Our story starts with a lysine, a long, flexible side chain with a positive tip, set on a strand just past a short helix. It belongs to our target, the protein with UniProt accession Q2FT37, and our binder is an antibody Fv. Every structure and binding outcome here is computed, not measured.

The target: MGHHLKRVVSPKSWGIPRKTDKFVTKTSPGPHNKNALPIVVWARDQMGIVRNMKEAKHVLREREIIVNGRPVRHPDMGIGIFDIVSIPKSGKHYRILRDKKGRHVTIPIDEDAASSRLVKITNKTIVKGGRIQLNLRDGSNVLTDKQYKSGDSIVLSLKEGQKNEIIDHFPFQPGNMAMIIGGKHSGVVGRIIEHIPVPGSLPNRVILKDESSGESFETIDEYVVMVGRESPAIDRWGIEE

The starting binder: VH: QVQLVQSGAEVKKPGASVKVSCKASGYTFTDYQMHWVRQAPGQGLEWVGWINPFNGGTFYAQKFQGRVTMTRDTSISTAYMELSRLRSDDTAVYYCARDYDTIRNYMDYWGRGTLVTVSS VL: QAVLTQPPSVSGAPGQRVTISCTGSSSNIGADYDVHWYQQLPGTAPKLLIYGNSNRPSGVPDRFSGSKSGTSASLAITGLQAEDEADYYCQSYDRSLAGYVFGGGTQLTVL

Numbering runs sequentially along each chain and follows no antibody scheme. H: marks the heavy chain, L: the light chain, and residues without a prefix are the target's. Each design is made from the best so far, the incumbent, and compared with it.

## Design 1: H:F54→H

With H:F54→H, the binder is predicted to be on par with the incumbent. This change in CDR-H2 trades a phenyl ring for a smaller, more polar one. Neither version settles convincingly onto the target, so we have no contacts to compare, and we keep the start.

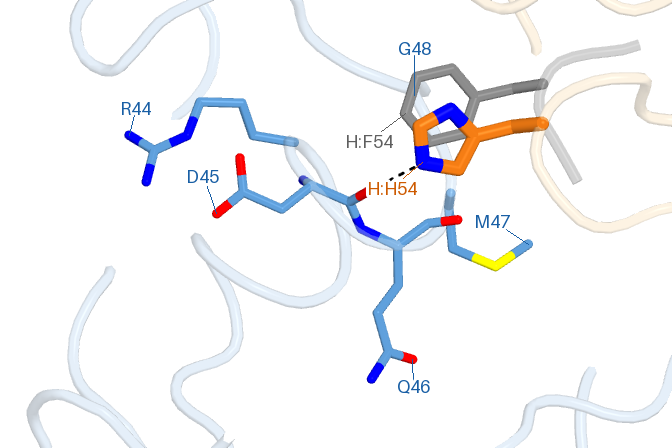
H:F54→H beside target residues R44 to G48, with the old side chain gray, the new one orange and the target blue. Throughout, dashed lines are the polar contacts of just the one model drawn; the discussion ignores those that don't recur across predictions.

## Design 2: H:F54→N

Predicted binding is impaired in the H:F54→N variant. The ring gives way to a small amide, but the placement remains too uncertain to tell us why that hurts.

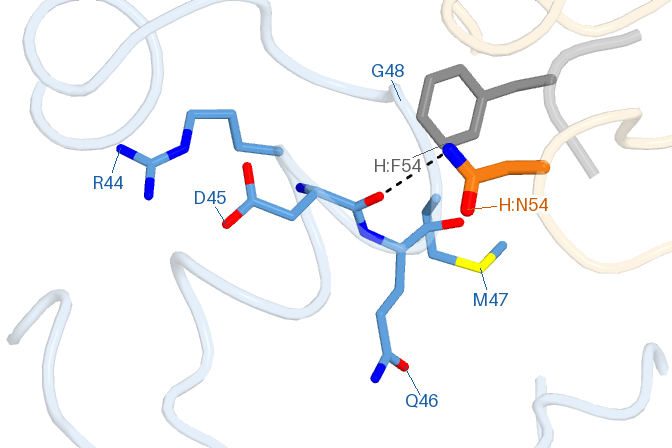
H:F54→N beside target residues R44 to G48.

## Design 3: L:Y100→N

L:Y100→N is expected to weaken binding. CDR-L3 loses a large ring and its hydroxyl. We can infer that the tyrosine is useful, though without a reliable complex we cannot say how. The start remains the incumbent.

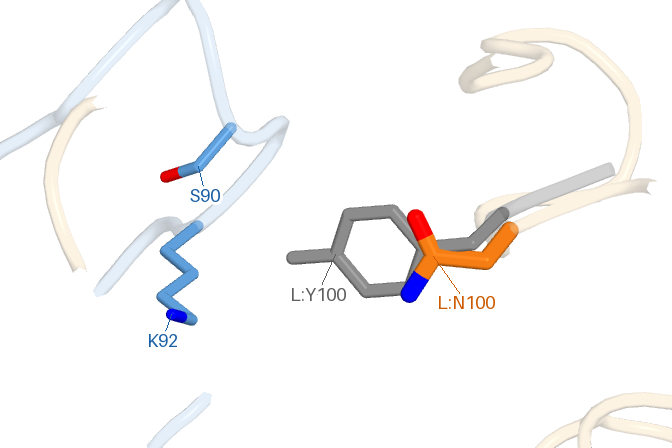
L:Y100→N with target residues S90 and K92.

## Design 4: H:F54→R

The change is H:F54→R, and the prediction is a large improvement. We now have a well-defined complex, with the arginine lying against Q46, M47 and G48, where a target helix ends. Such helix ends expose backbone carbonyls, which plausibly suit a long, positively charged hydrogen-bond donor better than phenylalanine, histidine or asparagine. This becomes the incumbent.

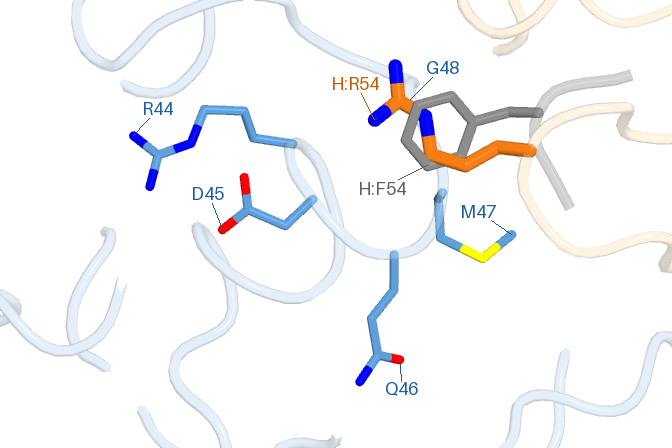
H:F54→R alongside target residues R44 to G48.

## Design 5: H:R54→Y

H:R54→Y gives what is predicted to be a far poorer binder. The arginine's fit against Q46, M47 and G48 goes, and no dependable arrangement replaces it. Apparently bulk, even with a hydroxyl attached, is not enough here. The arginine stays.

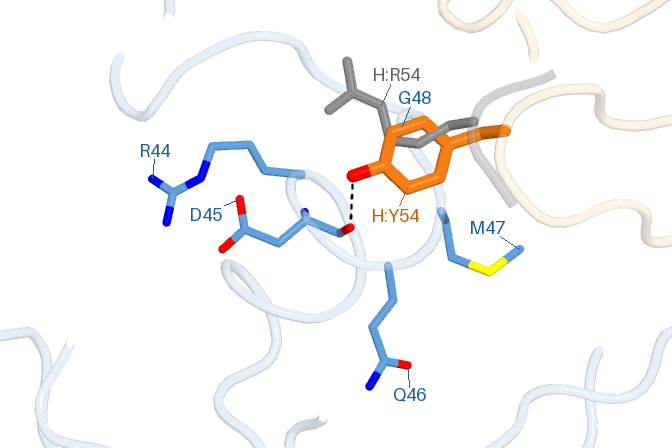
H:R54→Y alongside target residues R44 to G48.

## Design 6: H:N105→S

In modelled binding, the H:N105→S variant is improved. Both side chains at this CDR-H3 position rest against S90 and hydrogen-bond to K92, while neighbouring H:R104 actually loses a salt bridge to E64. Perhaps serine does the same job in less space, but the contacts alone do not explain the gain. We carry it forward.

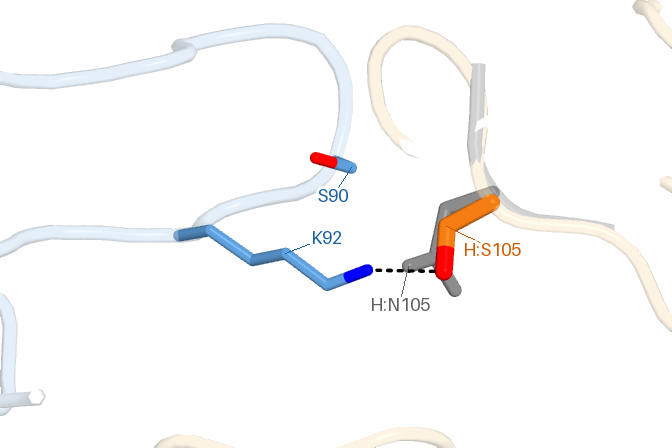
H:N105→S with target residues S90 and K92.

## Design 7: H:Y32→Q/H:Q33→D

H:Y32→Q/H:Q33→D has essentially no effect on predicted binding. In CDR-H1, position H:32 only grazes R51 either way, and H:33 exchanges a hydrogen bond to K92 for a salt bridge.

Elsewhere, H:Y100 gains packing and a hydrogen bond at V9, and H:T102 meets I87. H:R104 escapes the like charge of K89, but the hydrogen bonds from H:I103 to S90 and H:S105 to K92 disappear. Gains and losses may cancel, and we cannot separate the two changes. Neither is kept.

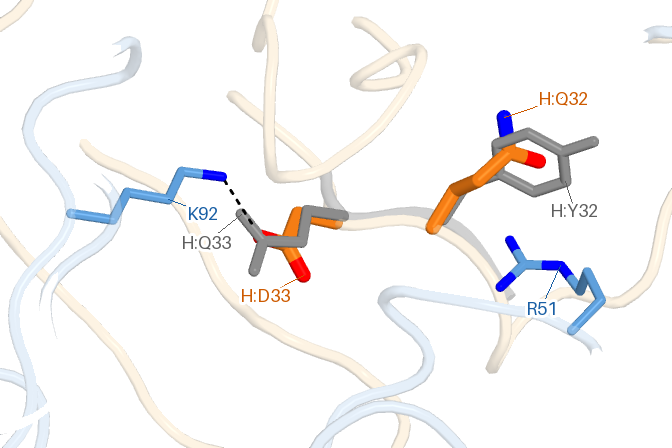
H:Y32→Q/H:Q33→D with target residues R51 and K92, the old binder superimposed on the new pose.

## Design 8: L:A98→H

For L:A98→H, the computed verdict is about the same as for the incumbent. The CDR-L3 alanine just brushes D110, whereas histidine sits against D110 and E111 and hydrogen-bonds to E111 and D112. Packing also appears between H:Y32 and R51, H:R104 and K89, and L:Y93 and S90. Those additions bring no clear benefit, so we keep alanine.

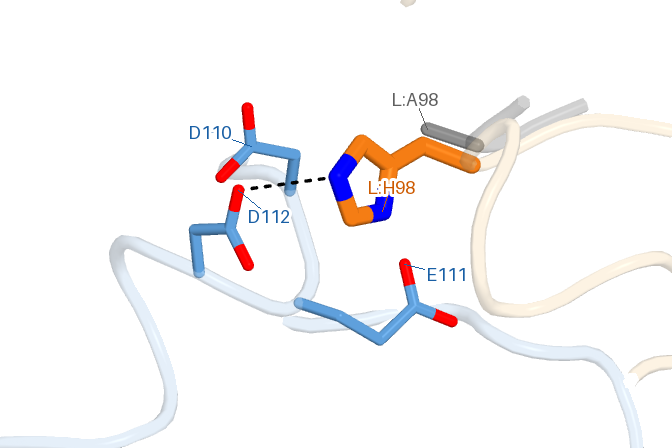
L:A98→H with target residues D110, E111 and D112.

## Design 9: L:A98→N

With L:A98→N, we have a binder expected to match the incumbent. Asparagine reaches further than alanine, contacting D110 and E111 and hydrogen-bonding to the E111 backbone, and L:Y93 again meets S90. Polar groups must shed water to pair up, which may offset the new bond. The incumbent stands.

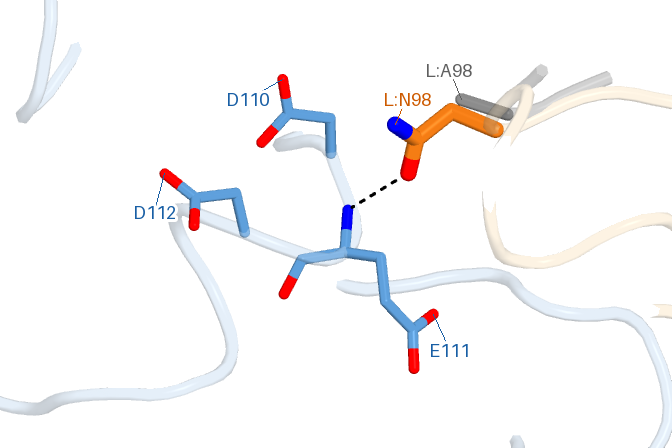
L:A98→N with target residues D110, E111 and D112.

## Design 10: H:Q33→G/H:W50→N

Predicted binding is severely impaired in the H:Q33→G/H:W50→N variant. In the incumbent, H:Q33 hydrogen-bonds to K92, while H:W50 lies against K92 and P108. With both shortened, the binder has no trustworthy placement. Removing two of the lysine's partners is a plausible cause, but we cannot apportion the blame. Both changes are dropped.

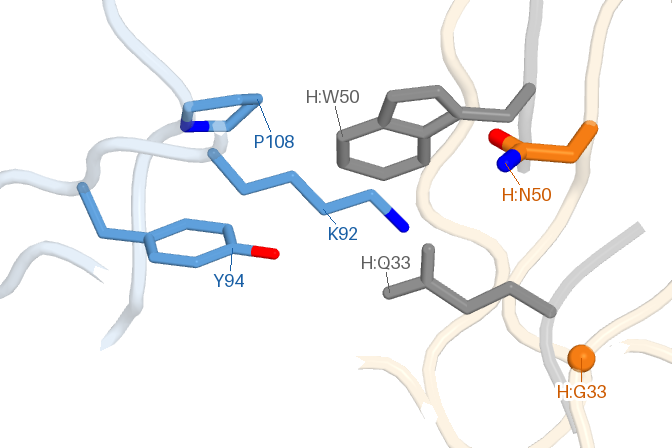
H:Q33→G/H:W50→N with target residues K92, Y94 and P108.

## Design 11: L:A98→S

L:A98→S improves predicted binding. Where alanine hardly reaches D110, serine nestles against D110 and E111 and hydrogen-bonds to the E111 backbone. But remember that asparagine does that too. What differs is L:Y93, which now contacts E111 and hydrogen-bonds to it. A small hydroxyl may secure this loop while leaving the tyrosine room that asparagine and histidine do not. This is our new incumbent.

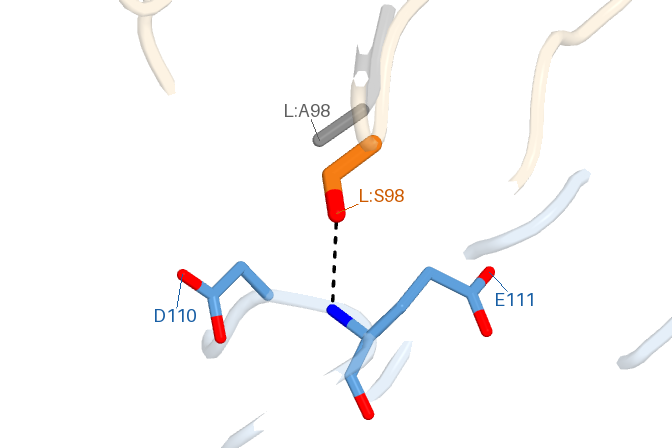
L:A98→S with target residues D110 and E111.

## Design 12: H:R54→Y/H:S105→F

The changes are H:R54→Y/H:S105→F, and the prediction is much weaker binding. In the incumbent, H:R54 covers Q46 to G48 and hydrogen-bonds to the D45 backbone, while H:S105 touches S90 and bonds to K92. With rings at both positions, the complex becomes uncertain. Tyrosine alone does great damage in design 5, so we cannot judge the phenylalanine separately. We keep neither.

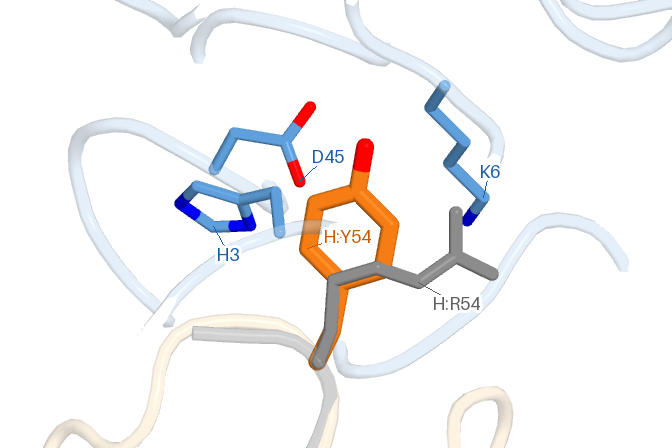
H:R54→Y with target residues H3, K6 and D45, the old binder superimposed on the new pose.

## Design 13: H:W50→D

H:W50→D yields a poorer binder in the prediction. Tryptophan spreads across K92, Y94 and P108, whereas aspartate offers only a salt bridge to K92. H:F59 shifts from I109 and D110 toward K92 and Y94, H:Y32 meets R51, and H:Q33 loses its bond to K92. A matching charge seems a poor substitute for that broad ring, so tryptophan stays.

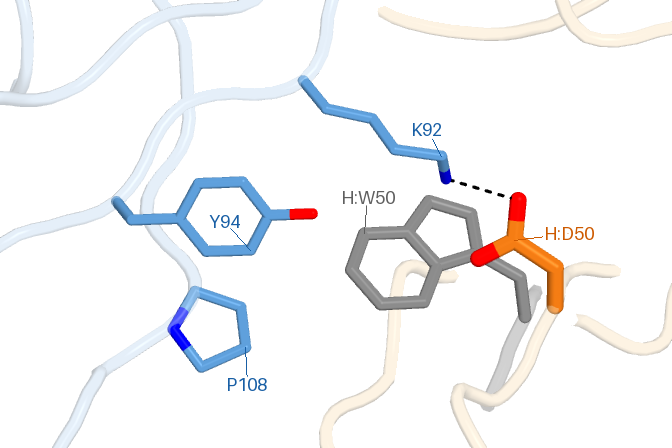
H:W50→D with target residues K92, Y94 and P108.

## Design 14: H:N55→W

H:N55→W leaves modelled binding about where it is. A hydrogen bond to the Q46 backbone is traded for packing against M47, Y94, T106 and P108. H:R104 regains its E64 salt bridge and contacts K89, and H:Y32 meets R51. Meanwhile, the bonds from H:Q33 to K92 and H:R54 to D45 are lost, and H:W50 leaves Y94. The new ring may gain only what its neighbours give up, and we do not adopt it.

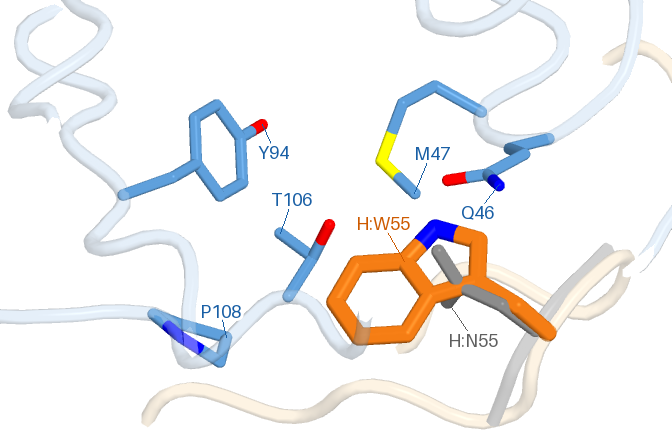
H:N55→W with target residues Q46, M47, Y94, T106 and P108.

## What the predictions favor

The best overall is design 11, carrying H:F54→R/H:N105→S/L:A98→S. Its interface is confidently modelled, and it is predicted to bind far better than the start.

Its sequence: VH: QVQLVQSGAEVKKPGASVKVSCKASGYTFTDYQMHWVRQAPGQGLEWVGWINPRNGGTFYAQKFQGRVTMTRDTSISTAYMELSRLRSDDTAVYYCARDYDTIRSYMDYWGRGTLVTVSS VL: QAVLTQPPSVSGAPGQRVTISCTGSSSNIGADYDVHWYQQLPGTAPKLLIYGNSNRPSGVPDRFSGSKSGTSASLAITGLQAEDEADYYCQSYDRSLSGYVFGGGTQLTVL

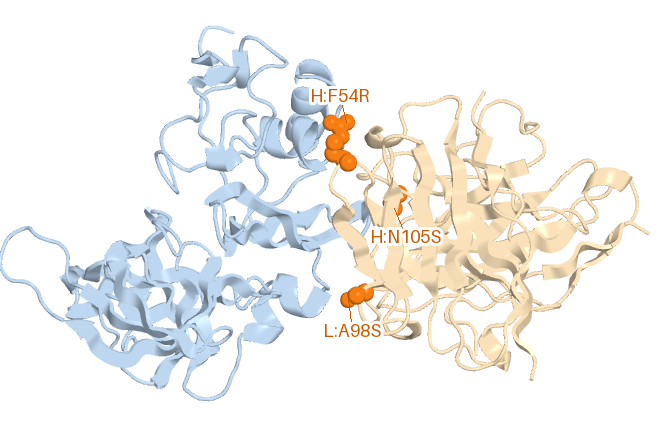
The final complex, target pale blue and binder pale orange, with side chains that differ from the start as orange spheres.

That brings us back to our lysine, K92. The predictions favor surrounding it, with a salt bridge from H:D99, hydrogen bonds from H:Q33 and a small H:S105, and the broad ring of H:W50. Nearby, H:T102, H:I103 and L:Y100 hydrogen-bond to S90, while H:F59 covers P108 to D110. Of these supporting residues, H:D99, H:T102, H:I103 and H:F59 are never varied, so their roles rest on the structure alone.

At the helix end from D45 to G48, the strong preference is for arginine at H:54. At the acidic D110 and E111, it is for serine at L:98, with L:Y93 alongside, and the larger polar residues tried do no better than alanine. The predictions argue against rings or a short amide at H:54, and against trading the aromatics at H:50 and L:100 for small polar side chains, even when the trade buys a salt bridge.